Engineer: Let's discuss a 66-residue minibinder against a DUF4338 domain-containing protein from Alicyclobacillaceae. How does the starting design sit?

Target: MELERKGVLRLPPVRSKKTGTNRAEQRGTVCQTKLCASLQEVSPVVVEPMKPEERADWNATMAAHHPLGFTRAIGAHQRYWIRVQSADDVQVVGALLFGAAAKALSVRDEWIGWTPEQRRRFRSRIVNNNRYLILPEVRIPHLASHALALAAHRIRPDWQVRYGYEPVLLETFVEPHYAGTCYAAANWIQIGHTAGRGRQDRAHRYETSEKSIWMYPLVRNWRKRLFEPLPTWTDPSDGWEE

Starting design: MEIYVKKEGDDWLVVVEVEGIKNEYAKDTPFIIFDDDDKELARSFEKDGKMFVELANKERIELIFE

Backbone model:
């Protein structure tokens, strides 16, 4: 009865992996007709923070299309839309959720080479890509890896704005039936798999699924930068004249 | 929302639980917690060598580690 800590699950960019669900019943989600194009034809691709007024649509879109569903984000998080330029307008083609890193993860912790004390103090500098959605009717080659690169480029300043410090490392988990191709193409590093058995039969039916673990350094010298002291926040009212 | 401290080994953790979701931080790790509406629920800060959490209603709670 081991509890899987925080699985990061991703949607595949391809529609053929989706079991035959009826998408015509979506309500309150971003919905679009089929979009088949090259990246160049839909330039620019942008990754943009979700605005407060968009929350209901964002949550409903993720809930309707992500195989794991979605209910809400609480804690440390940042939600993004992925948008492209179509012939006459800007269209949403996907969404990303970033959140807190897994509390403990032996493969990651060994790969970093930190002690439990260092993990407890500095885990906040790791951010997890908890959800990644490309809408099922979107057919744009390389979109998923391109959007990941755009997100990696902006997550540091966006996290700084919300939390007062910049992350230095991203992590994610890929379900065992997916190869993680968009992460590989975006230069993420596969470092191993979540706890499972390691036997030849990976518990197809009665154990938690092994997930592949992918890491992305956001900065050069990230191993050193990981241990930089987090900022000490002072009393928000300290700007007052005495 | 519940805010408490706990000790694991020789280290102190601050735990912020919102709707059954636990957010854990090391004693000296600054944090901000948002709800699903992107409203700030709680924020830690230091004053005079003491650690505090300020809530959305501006109430302040001192974190005591002993």

Analyst: Everything here, poses and rankings alike, is a structure model's prediction, and no experiment has tested it. In the model, the binder's strands and loops cover a target surface rich in arginine. Binder Asp36 and Asp38 lie in a loop among target Arg55, Arg79 and Arg162, while binder Glu19 pairs with target Arg72 and Glu24 with target Lys103. Greasy binder residues, including Ile32, Phe34 and Phe45, lie against target Tyr163, Trp233 and their neighbors. Binder Lys47 and Arg60 pair with target Asp235.

Engineer: The first design has two mutations: tyrosine in place of Phe31 and methionine in place of Ser44. How does it fare?

Analyst: It scores below the starting design, which remains the best design so far. Phe31 and Ser44 sit on neighboring strands, and each only grazes target Trp233. The model doesn't settle on a reliable placement for the new version, so its contacts can't be read. With so little contact to lose, the old interface doesn't explain the drop.

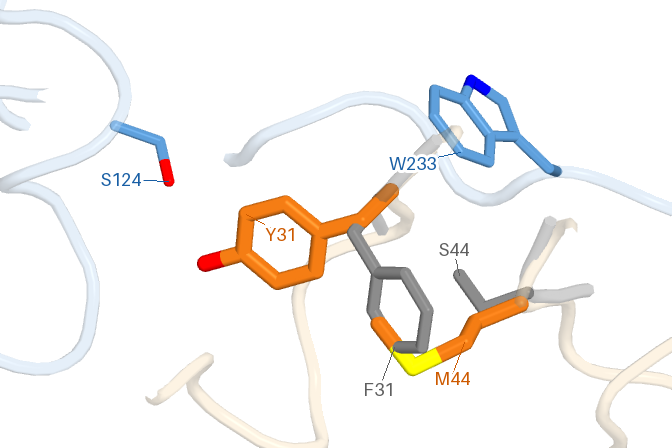
Tyrosine in place of Phe31 and methionine in place of Ser44, laid onto the earlier pose near target Ser124 and Trp233, with old side chains gray, new ones orange and target residues blue. Each close-up shows one of several predicted models, with close polar atoms joined by dashes; the text goes by what most predictions agree on, which may be fewer bonds.

Engineer: Back on the starting design, what about leucine in place of Ala26 together with serine in place of Phe31?

Analyst: Predicted affinity falls, and the starting design stays in front. Ala26, on the third strand, rests against target Arg120 and Arg121. The larger leucine may crowd that spot, but serine arrives with it, so neither mutation can be blamed alone. Again the binding pose is too uncertain to show new contacts.

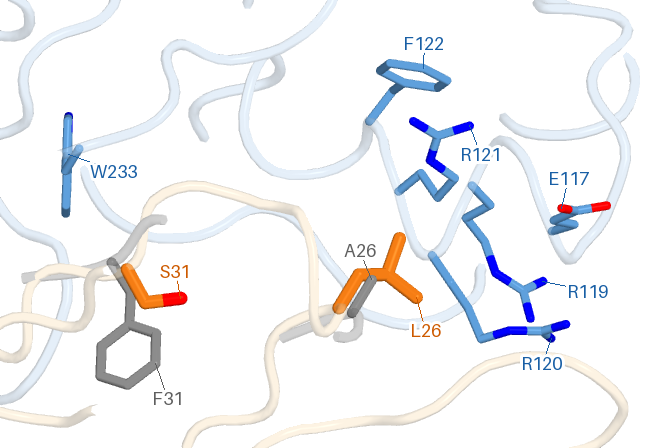
Leucine in place of Ala26 and serine in place of Phe31, laid onto the earlier pose with target Arg120, Arg121 and Trp233.

Engineer: Next, on the same parent, glutamate replaces Ser44 and lysine replaces Glu46. What happens?

Analyst: The pair is expected to hurt, so neither mutation is kept. Glu46 touches target Thr232 and its backbone pairs with that of target Trp233; Ser44 has only slight contact with the same tryptophan. Lysine reverses the charge at position 46, which may disturb the edge of the interface, though the model offers no dependable pose to confirm it.

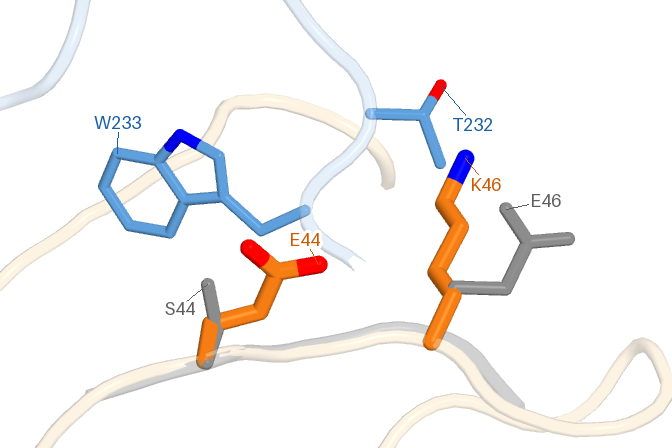
Lysine in place of Glu46 and glutamate in place of Ser44, laid onto the earlier pose beside target Thr232 and Trp233.

Engineer: Now histidine in place of Phe31 and asparagine in place of Arg43, still on the starting design?

Analyst: This design also ranks below its parent and is set aside. Arg43 lies against target Trp233, and Phe31 brushes the same residue. Asparagine is shorter and uncharged, so it may cover the tryptophan less well. The two effects can't be separated, and the new placement is unclear.

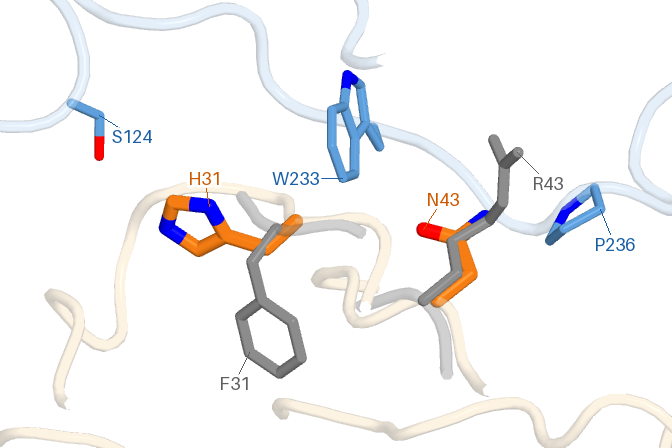
Asparagine in place of Arg43 and histidine in place of Phe31, laid onto the earlier pose near target Ser124, Trp233 and Pro236.

Engineer: What if leucine replaces Ile32 and tyrosine replaces Phe45?

Analyst: Together they are predicted to be damaging, and the starting design holds its place. Ile32 fills space against target Tyr163 and Trp233, while Phe45 lies along target Trp233, Thr234, Asp235 and Pro236. Tyrosine adds a polar hydroxyl to a largely greasy contact, which may be unwelcome. No trustworthy pose emerges to test that, and leucine could equally be at fault.

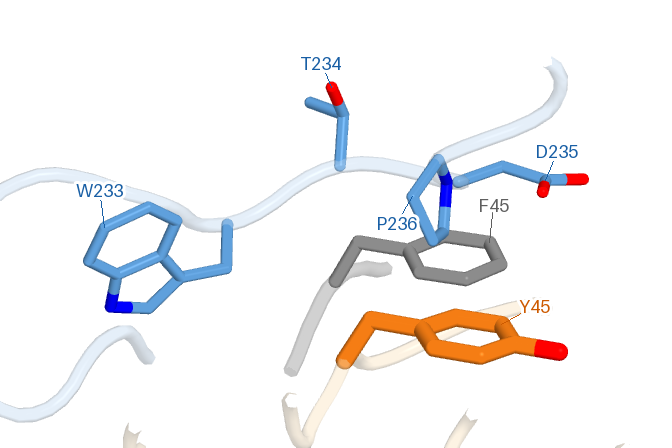
Tyrosine in place of Phe45, shown with target Trp233, Thr234, Asp235 and Pro236.

Engineer: The next design puts alanine in place of Glu19 and proline in place of Glu24. Does it hold up?

Analyst: No, it scores below the starting design. Glu19 forms a salt bridge with target Arg72, and its backbone hydrogen-bonds to that arginine. Glu24 does much the same with two partners, a salt bridge to target Lys103 and a backbone hydrogen bond to target Arg123. Alanine and proline can't carry the negative charges, a likely part of the loss, although the model can't place this version securely.

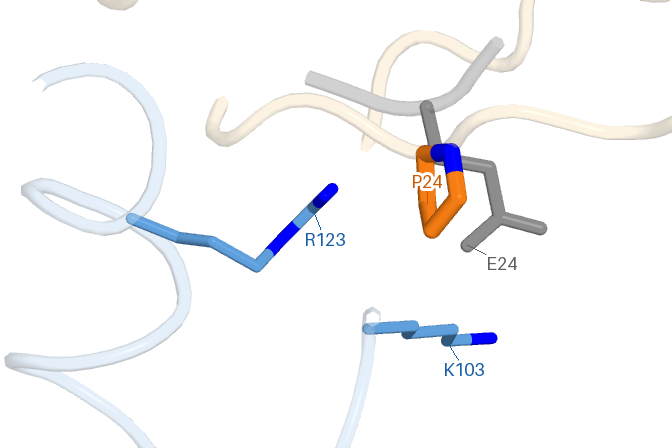
Proline in place of Glu24, laid onto the earlier pose with target Lys103 and Arg123.

Engineer: Still on the starting design, threonine replaces Val5 and leucine replaces Phe45. What is the prediction?

Analyst: The pair is predicted to be strongly advantageous, scoring far above the starting design. It becomes the best design so far, and both mutations carry forward. Position 5 has no steady target contact before or after. Leu45 keeps target Trp233 and Thr234 but gives up Asp235 and Pro236. The whole pose shifts, Pro30 gains target Pro231, and Asp38 loses its hydrogen bond to target His77. Perhaps the smaller leucine lets the binder settle better, but the contacts alone don't account for so large a gain.

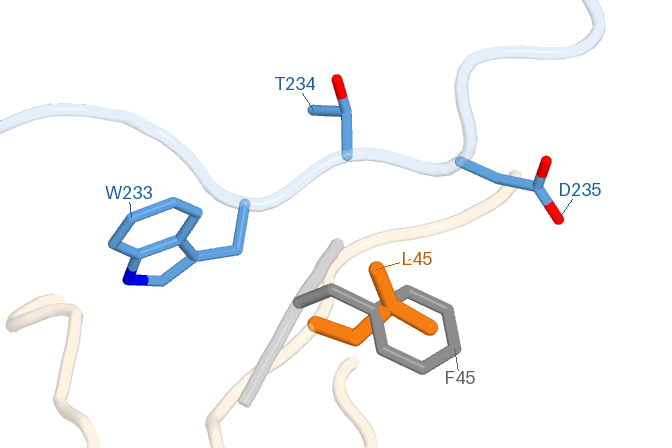
Leucine in place of Phe45, with the old binder laid onto the new pose beside target Trp233, Thr234 and Asp235.

Engineer: On that new parent, with Thr5 and Leu45 in place, try proline for Glu46 and leucine for Lys47.

Analyst: Predicted affinity falls sharply, and the parent is retained. In it, the backbone of Glu46 pairs with target Trp233 and Asp235, and Lys47 makes a salt bridge with target Asp235. Proline suits a pairing strand poorly and leucine has no charge, so both contacts are probably at risk. The design has no reliable pose, and the two losses can't be weighed separately.

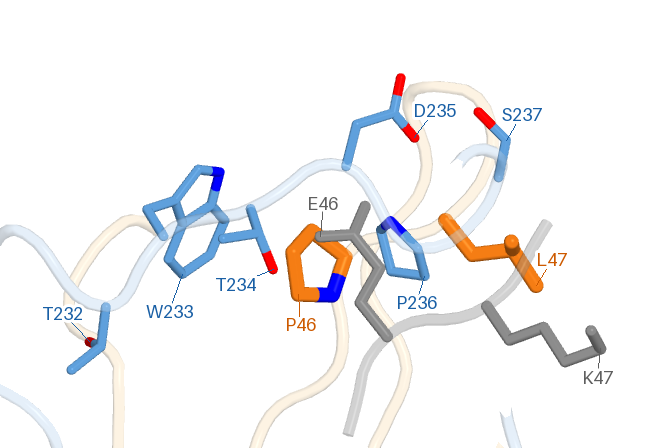
Proline in place of Glu46 and leucine in place of Lys47, shown with target Thr232, Trp233, Thr234 and Asp235.

Engineer: What about valine in place of Thr29 and glycine in place of Lys58?

Analyst: This one scores above its parent by a clear margin and is the best design so far, so Val29 and Gly58 stay. Thr29, in a loop, hydrogen-bonds to the backbone of target Arg120; Val29 instead lies against the side chain of target Arg121. Position 58 has no steady contact either way. The pose shifts again, and Leu45 trades target Trp233 for Asp235. One hydrogen bond is lost and the gains are modest, so the contacts don't really explain the improvement.

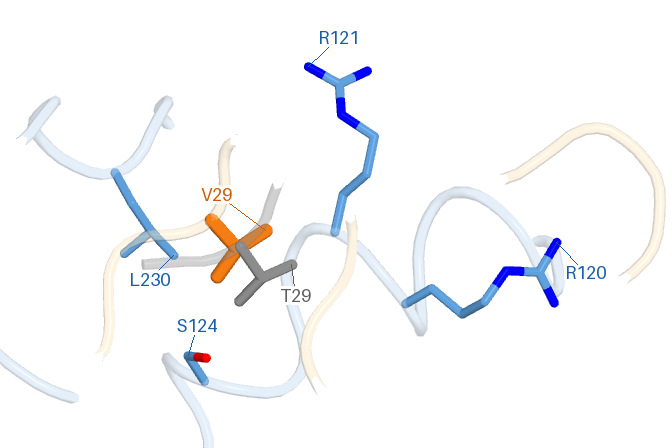
Valine in place of Thr29, shown with target Arg120, Arg121, Ser124 and Leu230.

Engineer: With those four mutations as the base, leucine replaces Asp37 and histidine replaces Glu46. How does that score?

Analyst: Far below the best design so far, which is unchanged. Asp37 makes only light contact with target Pro52, Arg55 and Arg79, while Glu46 touches Thr232 and pairs through its backbone with Trp233 and Asp235. Leucine removes a negative charge close to two arginines, a plausible cost, but histidine changes at the same time and no firm pose comes out.

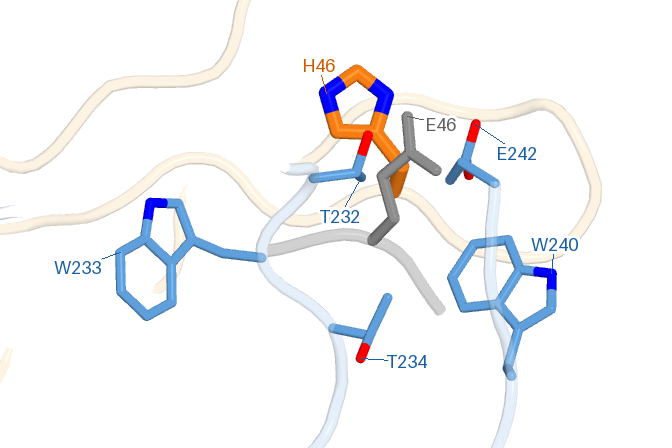
Histidine in place of Glu46, shown with target Thr232, Trp233 and Thr234.

Engineer: Then aspartate in place of Leu45, along with aspartate in place of Glu59?

Analyst: The combination is expected to hurt badly, and Leu45 and Glu59 remain. Leu45 rests on target Thr234 and Asp235; Asp45 has no steady contact, perhaps because its charge is repelled by target Asp235. Nearby, Glu46 loses target Thr232 and Trp233, and Arg60 loses its salt bridge to target Asp235. Small gains by Glu19, Asp37 and Asp38 against target arginines don't compensate. Position 59 touches nothing steadily in either version.

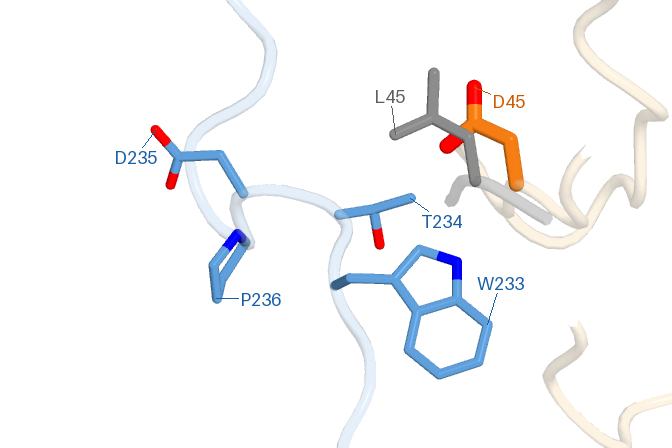
Aspartate in place of Leu45, shown with target Trp233, Thr234, Asp235 and Pro236.

Engineer: Now phenylalanine in place of Ile32, with glutamine in place of Leu55?

Analyst: Predicted damaging, by a wide margin, so the parent stands. Phe32 still lies against target Tyr163 and Trp233, just as Ile32 does, and position 55 only skims the target in both versions. The trouble shows elsewhere: the pose shifts, Asp11 leaves target Arg120, and Glu19 loses its backbone bond to target Arg72 and its contact with Ile74. New contacts from binder Tyr4, Thr5 and Lys7 to the target's first residues don't make up for it. The bulk of phenylalanine may push the binder out of place.

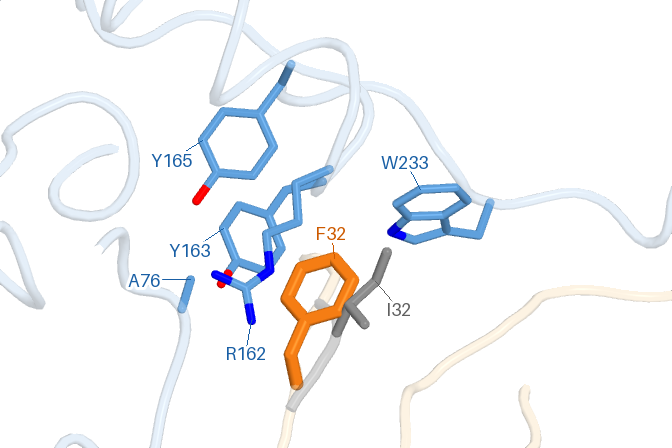
Phenylalanine in place of Ile32, shown with target Tyr163 and Trp233.

Engineer: Serine in place of Asp38 and leucine in place of Glu62?

Analyst: This design scores below the best design so far, though not as far below as the last few. Asp38 makes salt bridges with target Arg79 and Arg162; Ser38 has no charge and merely skims them, along with Met50 and His77. That lost pairing is the likeliest reason. Asp37 gains target Arg55 and Leu45 gains Trp233, without rescuing the score. Position 62 has no steady contact before or after.

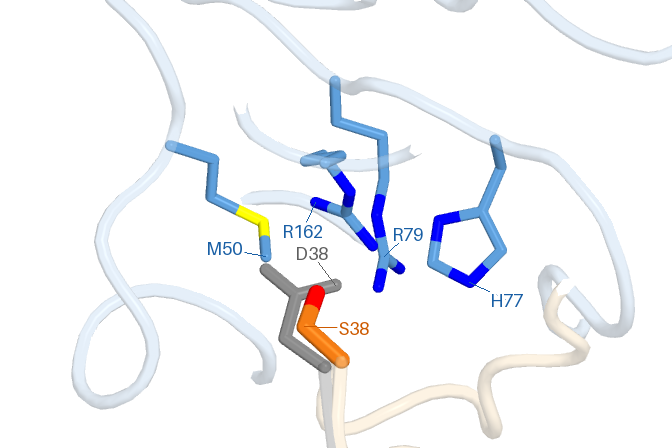
Serine in place of Asp38, shown with target Met50, His77, Arg79 and Arg162.

Engineer: What about leucine in place of Phe34 and tyrosine in place of Asp36?

Analyst: Predicted affinity drops steeply, and both original residues are kept. Phe34 lies against target His77, Arg162 and Tyr163, and its backbone pairs with target Gly75. Asp36 is the busiest residue here: salt bridges to target Arg55 and Arg79, a hydrogen bond to Asn59, and further bonds to Ala73. Tyrosine can't replace that negative charge, a probable cost, but losing the aromatic ring at 34 could matter too. The model finds no convincing pose.

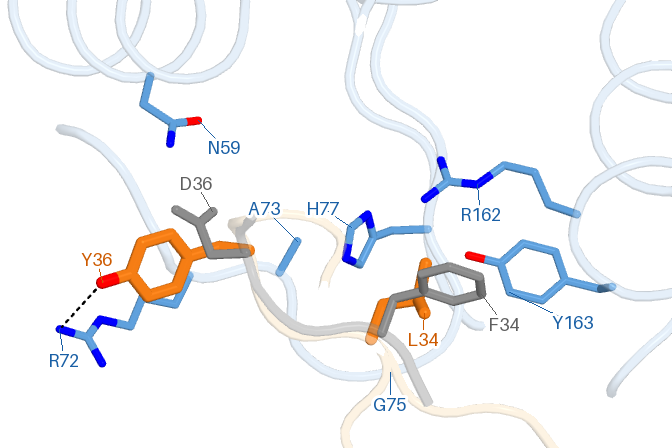
Tyrosine in place of Asp36 and leucine in place of Phe34, shown with target Asn59, Ala73, Gly75, Arg162 and Tyr163.

Engineer: And a gentler change there, asparagine in place of Asp36, with glutamine in place of Leu41?

Analyst: It still ranks far below the parent. Asparagine is close to aspartate in size but neutral, so the salt bridges to target Arg55 and Arg79 can't form as before. That fits the drop, with one caution: Gln41 replaces a greasy residue that has no steady target contact, and its share is unknown. The pose is again unresolved.

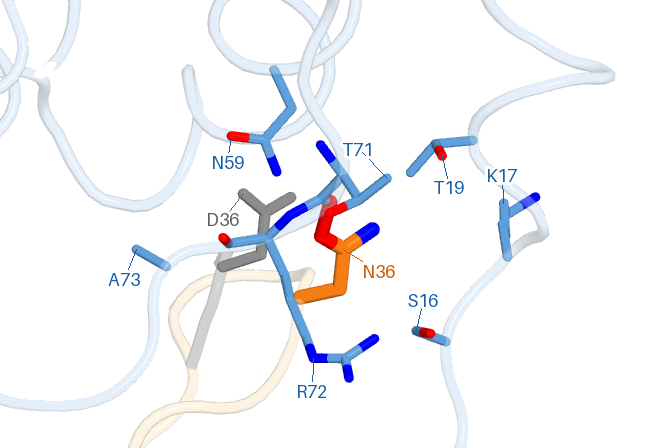
Asparagine in place of Asp36, shown with target Asn59, Arg72 and Ala73.

Engineer: Isoleucine in place of Asp35, then, with glutamate in place of Arg43?

Analyst: Far worse by prediction, so neither mutation is taken up. Asp35 reaches target His77 through a backbone hydrogen bond, and Arg43 has only slight contact with target Trp233 in this parent. Isoleucine removes one negative charge and glutamate reverses a positive one, but with no settled pose, the contacts don't say which matters more.

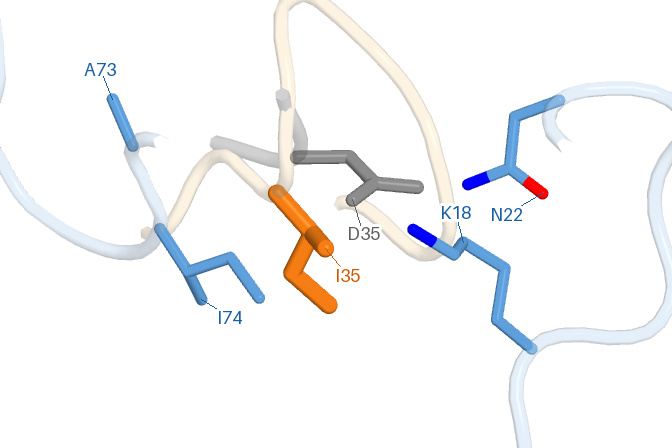
Isoleucine in place of Asp35, laid onto the earlier pose near target Ala73 and Ile74.

Engineer: So which design finishes on top, and what does it look like?

Analyst: The best overall is the one carrying Thr5, Val29, Leu45 and Gly58, predicted to be far better than the start.

Final design: MEIYTKKEGDDWLVVVEVEGIKNEYAKDVPFIIFDDDDKELARSLEKDGKMFVELANGERIELIFE

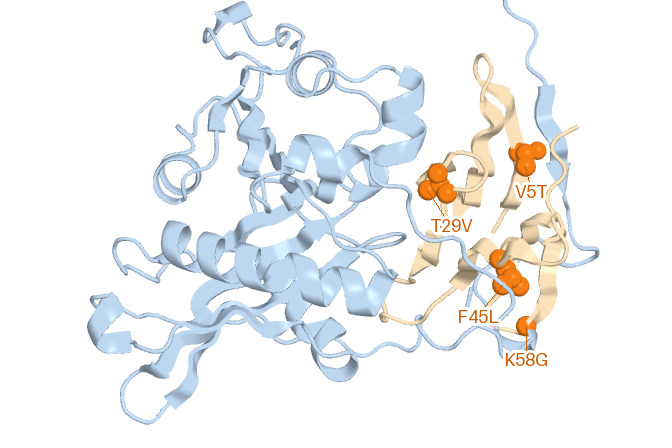
The whole final complex, with the target pale blue, the binder pale orange, and the side chains that differ from the start as orange spheres.

Engineer: What does this target want from a binder?

Analyst: The predictions favor acids facing its basic patches. Asp36 is the clearest case: both neutral replacements, tyrosine and asparagine, score far lower, though each has a companion mutation. Asp38 serves target Arg79 and Arg162, Glu19 serves Arg72, and Glu24 serves Lys103; keeping those charges looks wise.

Around target Tyr163 and Trp233, the predictions favor greasy side chains of the right size. Isoleucine at position 32 outscores leucine and phenylalanine, and Phe34 is best left alone. At position 45, leucine ranks above phenylalanine, while the designs with tyrosine or aspartate there fall below their parents. Phe31 also seems worth keeping, since tyrosine, serine and histidine all come with lower scores, for reasons the contacts don't show.

Near target Asp235, the favored partners are basic, Lys47 and Arg60, and an added acid at 45 is a risk. Glu46 pairs through its backbone, and designs with lysine, proline or histidine there all do worse. Valine at position 29 looks welcome beside target Arg121.

Keep some doubt throughout: every design changes two residues at once, so these are patterns rather than isolated effects.